Q: Exposed valines, leucine, isoleucine and proline offer grease but little direction, while nearby backbone groups and charges need precisely placed partners. How does a minibinder satisfy both on this DUF2190 domain-containing protein from unclassified Caudoviricetes?

Target: MSYFEENVDPISEIVGFDASSDAAIPGANRFVTLGSGGVTLTGANAAPYGVLTGNFEQGEAGRIARGGIVPVVVGAGGVTKGSAVHVGANGVAVNGGTKAVGIAVLAGNVGDVVPVRLAIPAS

Starting binder: PSPREEFEMIMEEMMRGKPPEIQRTEREAIKAGSRDSKAFKELEKWLKRNEPGIWRVLKKNFGL

Here is the predicted structure of the unmutated complex.
């Protein structure tokens, strides 16, 4: 069994407006989760749909990467080159967690934006 | 891939989704092949101003 995703292009999806102000506008280069109103920022250790690749306005069709190497904002604790990446609060990449979603191609500290080779599990 | 090719691949992936004009500048900087080129200096200024998180990672990992 494999969680491999073959070569995938970014998938368009509506950027959703959440009633909560924290999830109202997903930021570029962060993990996002599909919801009934579109995508919102993925919470810590939650399953992402993919990574939002740019800044998009609410209601706009956004481009979401589900594979390949993509830039991801780094959260508290950082990421280590070559190590598993997990989702931290507000859709950021972190070293620690329970659901690996990729491998950090370069190391980074909180606030940095690093290339992550995505390996998002199906479930 | 060579260190230069690796840098160029990573740069292109990191610029995905950015405004078209800076993506064109990035391609011109790669084509020029020199950190002294006008295109590279423009790219550097843009990154420092608009994407400092990307800039820090590139600077740290590629000796910029």
């Amino acid at each position: 069994m494999s969680y491999f995703e073959e070569n995938v292009d970014p998938i368009s999806e509506i950027v959703g407006f959440d009633a909560s102000s924290d999830a109202a506008i997903p930021g570029a280069n962060r993990f996002v989760t599909l919801g009934s109103g579109g995508v919102t920022l993925t919470g810590a250790n939650a399953a992402p749909y993919g990574v939002l690749t740019g800044n998009f306005e609410q209601g706009e069709a956004g481009r979401i990467a589900r594979g390949g190497i993509v830039p991801v904002v780094v959260g508290a604790g950082g990421v280590t080159k070559g190590s598993a990446v997990h989702v931290g609060a507000n859709g950021v990449a972190v070293n620690g967690g329970t659901k690996a979603v990729g491998i950090a191609v370069l190391a980074g500290n909180v606030g940095d934006v690093v290339p992550v080779r995505l390996a998002i599990p199906a479930s | 891939p060579s260190p230069r090719e690796e840098f160029e691949m990573i740069m292109e992936e990191m610029m995905r989704g950015k405004p078209p004009e800076i993506q064109r500048t990035e391609r011109e900087a790669i084509k020029a092949g020199s950190r002294d080129s006008k295109a590279f200096k423009e790219l550097e200024k843009w990154l420092k101003r608009n994407e400092p998180g990307i800039w820090r990672v590139l600077k740290k990992n590629f000796g910029l």

A: It starts with helices 1 and 4 against that surface. Every structure and binding outcome here is computed, and none is measured.

Q: How do Gly17Ala, Gly53Gln, Arg56Lys and Lys60Arg alter the way the binder recognises the target?

A: Predicted recognition worsens, and no reliable pose emerges. Originally, binder Gly53 hydrogen-bonds backbone to backbone with target Val113, while Arg56 engages the target's Gly111 backbone and Asp112. Glutamine may crowd that approach, and lysine may not bridge both partners.

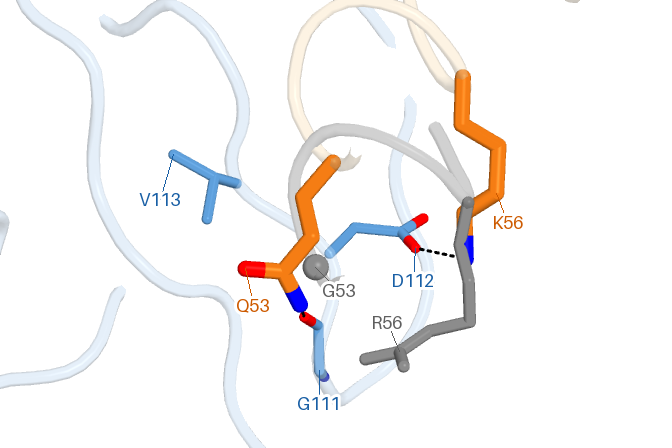
Gly53Gln and Arg56Lys near target Gly111, Asp112 and Val113, with old side chains gray, new ones orange and target residues blue. Each close-up shows one of several predicted models, with close polar atoms joined by dashes; the description keeps to bonds found in a majority of the models.

Q: How does binding shift, if at all, with Glu13Gln and Ile54Lys?

A: It shifts downward in the prediction, leaving the pose uncertain. Binder Glu13 originally rests against target Ile69, and Ile54 against target Val113, where a lysine's charge is plausibly unwelcome.

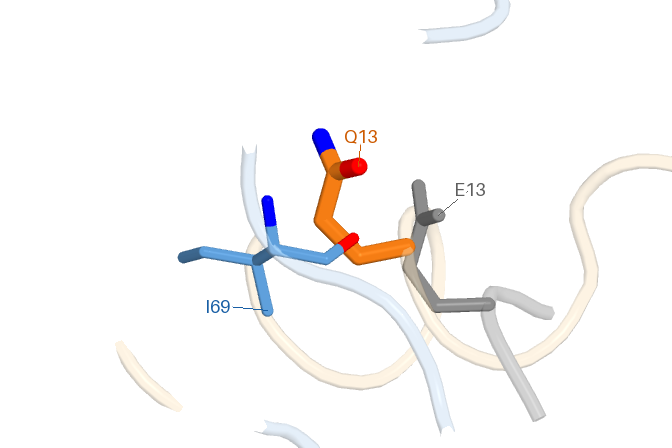
Glu13Gln beside target Ile69.

Q: Would Ile10Leu with Gly53Thr make a stronger or weaker candidate?

A: Much weaker, the prediction suggests, with no dependable placement. Leucine may fit differently where binder Ile10 meets target Val105, Leu106 and Pro115, and threonine may obstruct glycine's backbone bond.

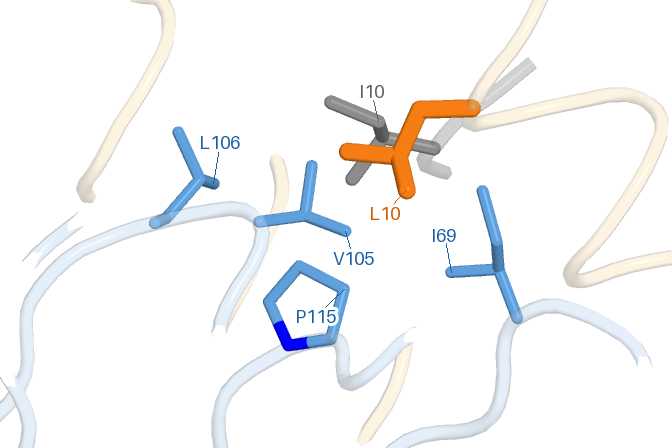
Ile10Leu among target Val105, Leu106 and Pro115.

Q: If the incumbent, still the starting design, acquires Glu13Leu and Gly53Ile, which way does binding move?

A: Downward is the expectation, and the pose is unresolved. Leucine should suit target Ile69, so suspicion falls on bulk replacing glycine beside target Val113, though neither mutation is isolated.

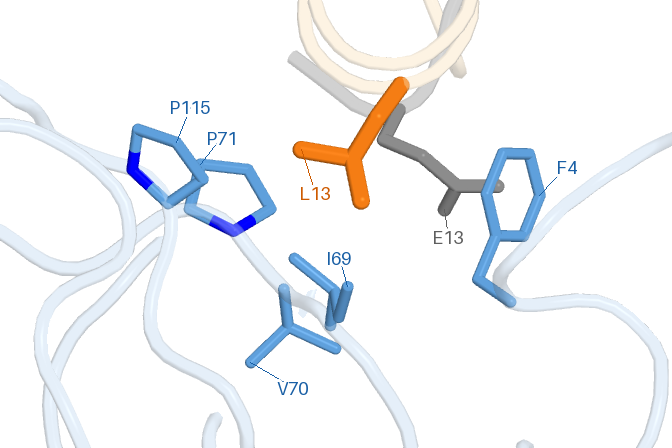
Glu13Leu near target Ile69, Val70 and Pro71.

Q: Would you expect Glu13Val and Ile54Met to destabilise the complex?

A: No, it is predicted to be stabilised, and both carry forward. Valine keeps target Ile69 and adds Val70; methionine keeps target Val113 and adds Pro71. Removing charge from this greasy patch probably helps. Binder Met9 also gains target Tyr3, and Arg16 bonds to the target's Ile69 backbone, although binder Met14 loses its packing against Pro71 and Val113.

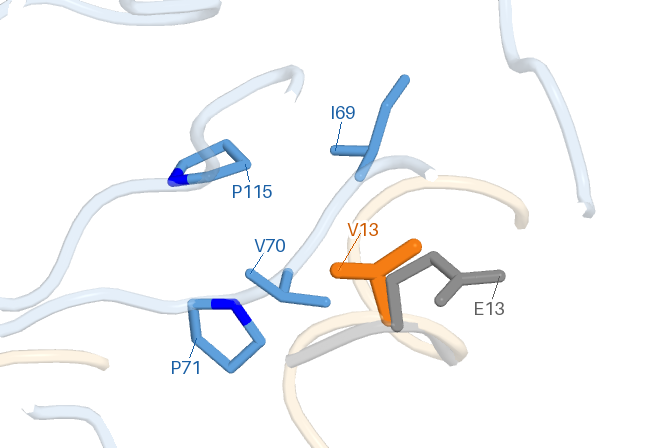
Glu13Val beside target Ile69, Val70 and Pro71.

Q: How do Ile10Pro, Glu12Gly, Met14Leu and Arg16Glu alter recognition?

A: Modelled recognition worsens sharply, without a trustworthy pose. Proline and glycine may unsettle helix 1, whose Ile10 and Met14 touch target Pro115. Reversing binder Arg16's charge could also turn its salt bridge with target Glu6 into repulsion.

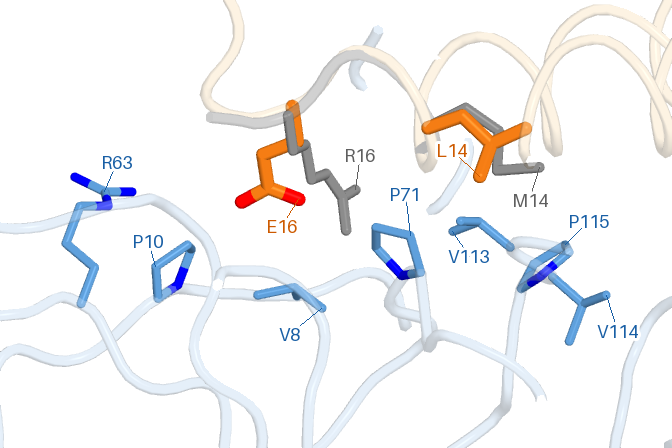
Arg16Glu and Met14Leu with target Val8, Arg63, Pro71 and Pro115.

Q: Does binding shift with Met9Leu, Val13Leu, Met14Ile and Gly53Tyr?

A: Predicted binding shifts far downward, and placement is uncertain. The helix 1 mutations stay hydrophobic but reshape side chains touching target Phe4, Ile69 and Pro115. Tyrosine may also be too large for glycine's place against target Val113.

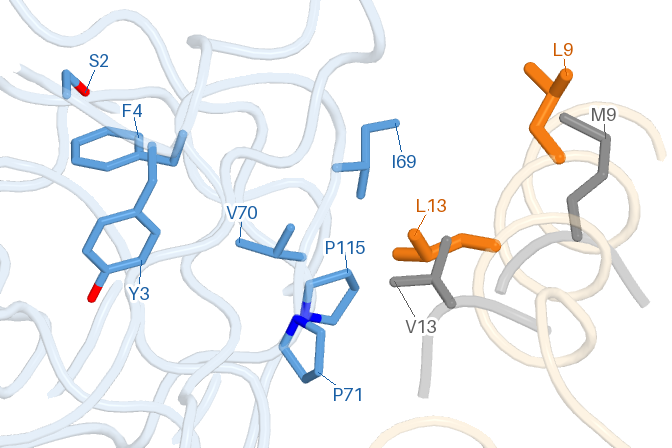
Val13Leu and Met9Leu near target Tyr3, Phe4, Ile69 and Val70.

Q: Is a candidate with Met9Arg, Ala32Glu, Arg56Lys and Val57Ile stronger or weaker?

A: Far weaker, as modelled, with no settled pose. Arginine brings charge where methionine lies against target Tyr3 and Phe4, and isoleucine may overfill valine's space by target Leu106 and Val114. Binder Ala32 has no lasting contact to lose.

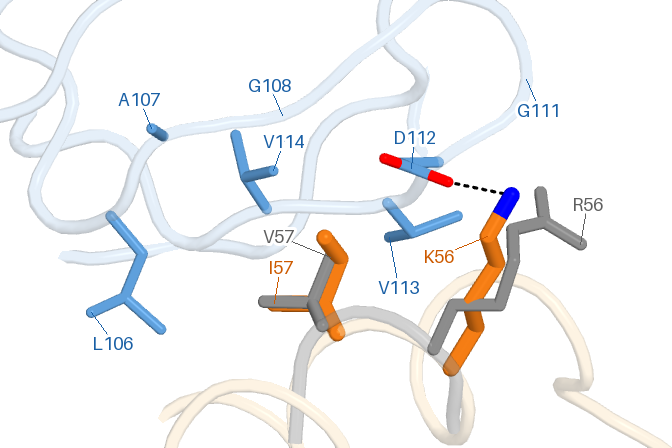
Val57Ile and Arg56Lys by target Leu106, Gly111, Asp112 and Val114.

Q: Suppose the incumbent acquires Gly53Met and Arg56Gln. Where does binding move?

A: Steeply downward, by prediction, and no clear pose remains. Neutral glutamine cannot reproduce arginine's salt bridge to target Asp112, and methionine may hinder the backbone pairing with target Val113.

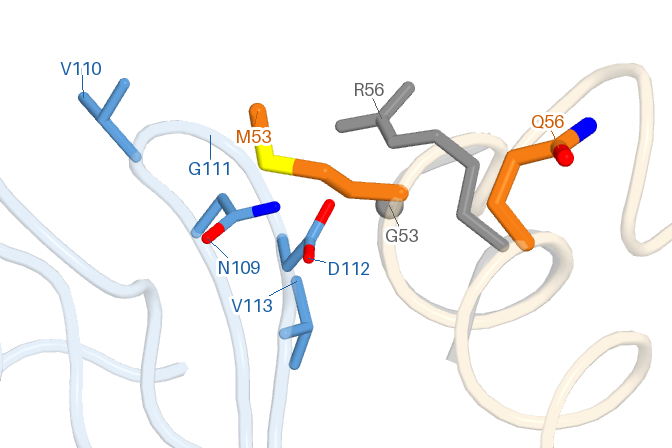
Gly53Met and Arg56Gln, laid onto the earlier design's pose, near target Gly111, Asp112 and Val113.

Q: Would Glu44Arg and Lys60Arg destabilise the complex?

A: No, computed stability improves, and both join the incumbent. Binder Lys60 has no persistent partner, whereas Arg60 forms a salt bridge with target Asp112, perhaps through its longer reach and forked tip. Binder Phe62 also settles against target Leu106. Position 44 makes no steady contact either way, though an indirect contribution remains possible.

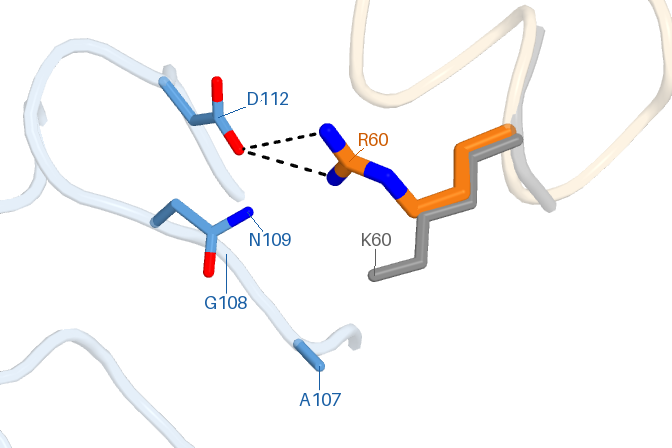
Lys60Arg near target Asn109 and Asp112.

Q: What do Ile10Val, Leu47Met, Val57Ala and Lys59Asp do to recognition?

A: Predicted recognition improves, and all four are kept. Binder Val10 retains target Pro115 and picks up Leu106, while Ala57 only grazes the surface that valine covers. Smaller side chains may let the helices seat better: binder Arg60 now meets target Asn109, Asn61 bonds to the target's Ala107 backbone, and binder Glu6 pairs with target Lys81. Positions 47 and 59 still lack regular contacts.

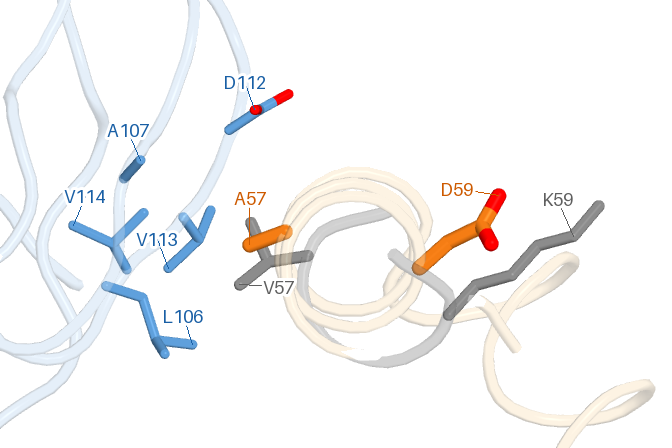
Val57Ala and Lys59Asp with target Leu106, Asp112 and Val114.

Q: How does binding shift with Glu6Thr, Arg16Lys, Ala57Thr and Arg60Pro?

A: Far downward in the prediction, and the binder moves. Its Thr57 gains packing and a hydrogen bond to the target's Val113 backbone, but the other mutations surrender salt bridges to target Lys81 and Asp112 and the bond to Ile69. Proline may also distort helix 4.

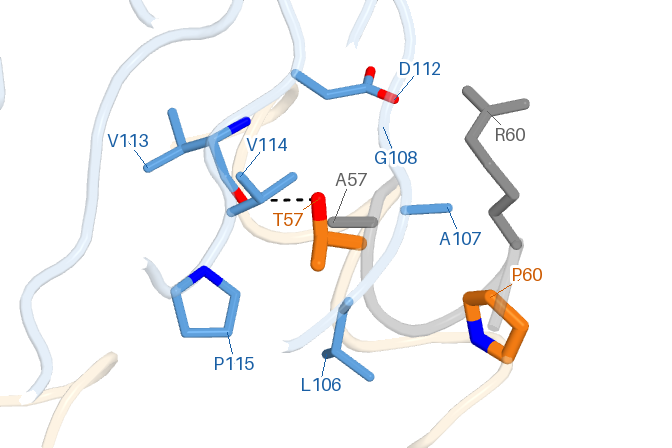
Ala57Thr and Arg60Pro near target Leu106, Asp112 and Val113.

Q: Would Met9Leu, Val10Phe, Val13Trp and Arg60Gln give a stronger or weaker candidate?

A: A much weaker one is predicted. The aromatic rings touch more of the target, phenylalanine adding Phe4 and Val105, and tryptophan Pro115. But binder Gln60 trades the Asp112 salt bridge for a hydrogen bond to target Asn109, and binder Arg16 loses its backbone partner. Extra packing apparently cannot compensate.

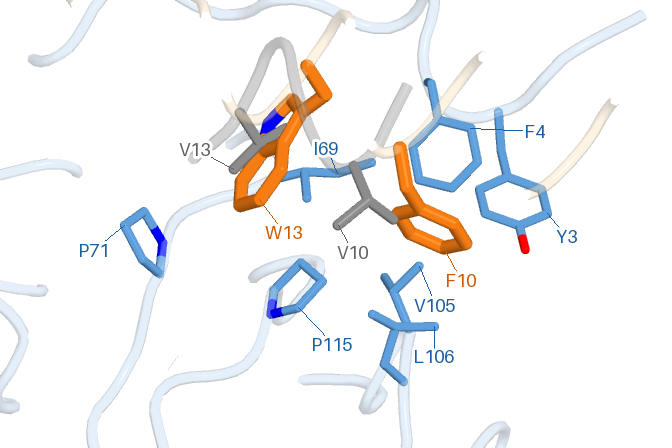
Val13Trp and Val10Phe among target Phe4, Ile69, Val105 and Pro115.

Q: If the incumbent takes Glu6Pro, Arg16Met, Met54Phe and Arg60Lys, where does binding go?

A: A large fall is expected, with an altered pose. The mutated positions lose their polar links to target Lys81, Ile69 and Asp112, with lysine lying against target Ala107 instead. Phenylalanine keeps target Val113 but misses Pro71, perhaps lacking methionine's flexibility.

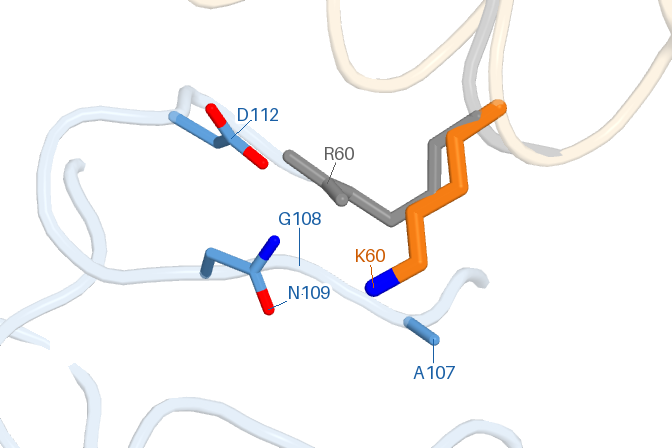
Arg60Lys beside target Ala107, Asn109 and Asp112.

Q: Would you expect Glu12Lys, Met54Tyr, Arg56Met and Arg60Lys to destabilise the complex?

A: Yes, it is modelled as greatly destabilised. New contacts appear, including binder Lys12 against target Val8, Tyr54 bonding to target Asn29, and Arg16 pairing with target Asp9. Both salt bridges to target Asp112 disappear, however, which probably outweighs them.

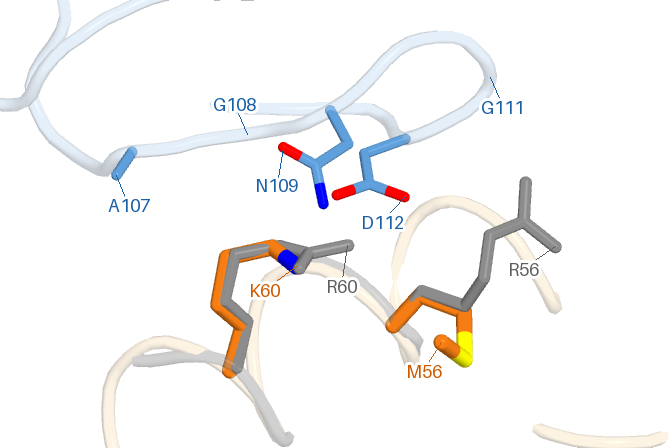
Arg60Lys and Arg56Met near target Ala107, Gly111 and Asp112.

Q: How does recognition change with Glu12Gln, Met54Gln, Arg56Pro and Arg60Val?

A: It worsens greatly in the prediction, with no credible pose. This step removes both arginines serving target Asp112, puts proline within helix 4, and offers a polar amide to target Pro71 and Val113. Any of these could contribute.

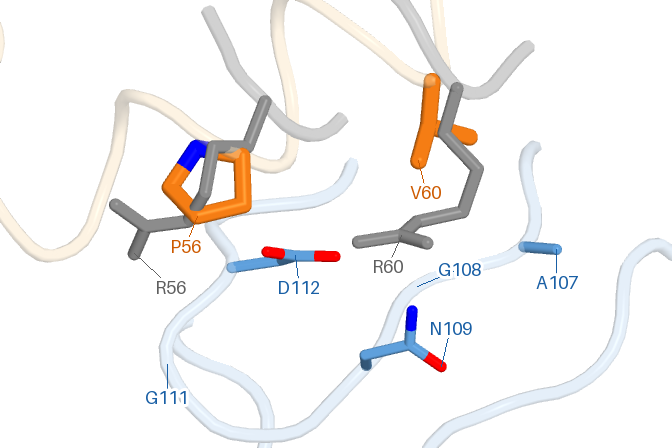
Arg60Val and Arg56Pro by target Asn109, Gly111 and Asp112.

Q: Which way, if any, does binding shift with Glu12Phe, Met14Gln, Arg16Val and Arg60Thr?

A: Computed binding drops steeply, and the binder repositions. Phenylalanine finds target Val8, and glutamine, like methionine, only brushes the surface. Valine and threonine lose the arginines' links to target Ile69, Asn109 and Asp112, the likelier cause.

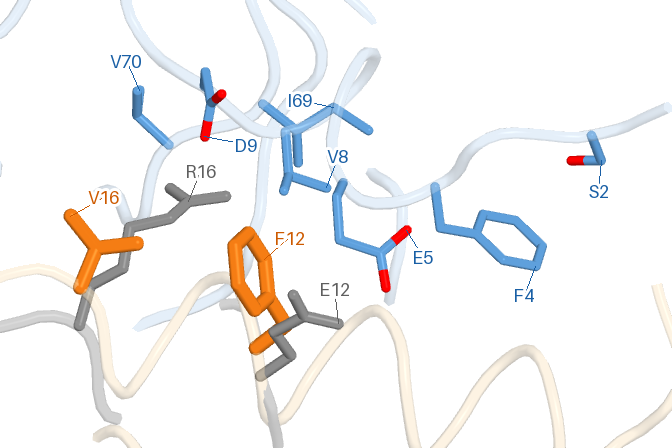
Glu12Phe and Arg16Val near target Ser2, Val8 and Ile69.

Q: Which design comes out best?

A: The incumbent from step eleven, predicted to bind far better than the start, with a confidently modelled interface. It carries Ile10Val, Glu13Val, Glu44Arg, Leu47Met, Ile54Met, Val57Ala, Lys59Asp and Lys60Arg.

Its sequence: PSPREEFEMVMEVMMRGKPPEIQRTEREAIKAGSRDSKAFKELRKWMKRNEPGMWRALDRNFGL

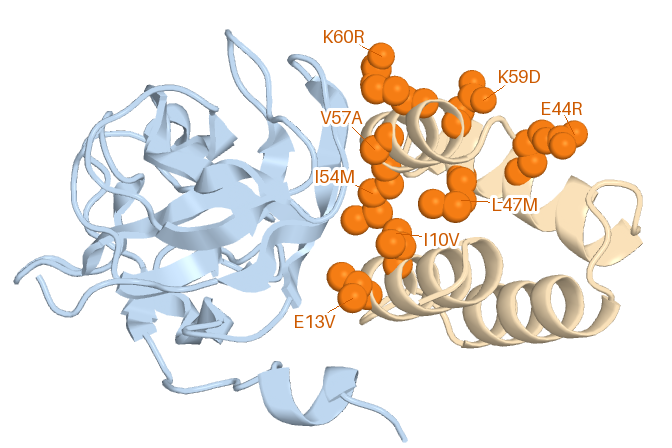
The final complex, with the target pale blue, the binder pale orange and side chains that differ from the start as orange spheres.

Q: What does this target want from a binder?

A: The predictions favor modest hydrophobic side chains bordered by polar anchors. On helix 1, Met9 covers target Tyr3 and Phe4, Val10 meets target Leu106 and Pro115, and Val13 spans target Ile69 to Pro71. On helix 4, Met54 covers target Pro71 and Val113, Phe62 meets target Leu106, and positions 53 and 57 stay small, with Gly53 pairing with the target backbone.

The favored anchors are binder Arg56 and Arg60 on target Asp112, Glu6 on target Lys81, and Arg16 and Asn61 on the target backbone. The predictions disfavor designs that replace Gly53, swap those arginines even for lysine, or put prolines in the contact helices or aromatic rings at binder positions 10, 13 and 54. Since the mutations all come in groups, each individual preference remains an inference.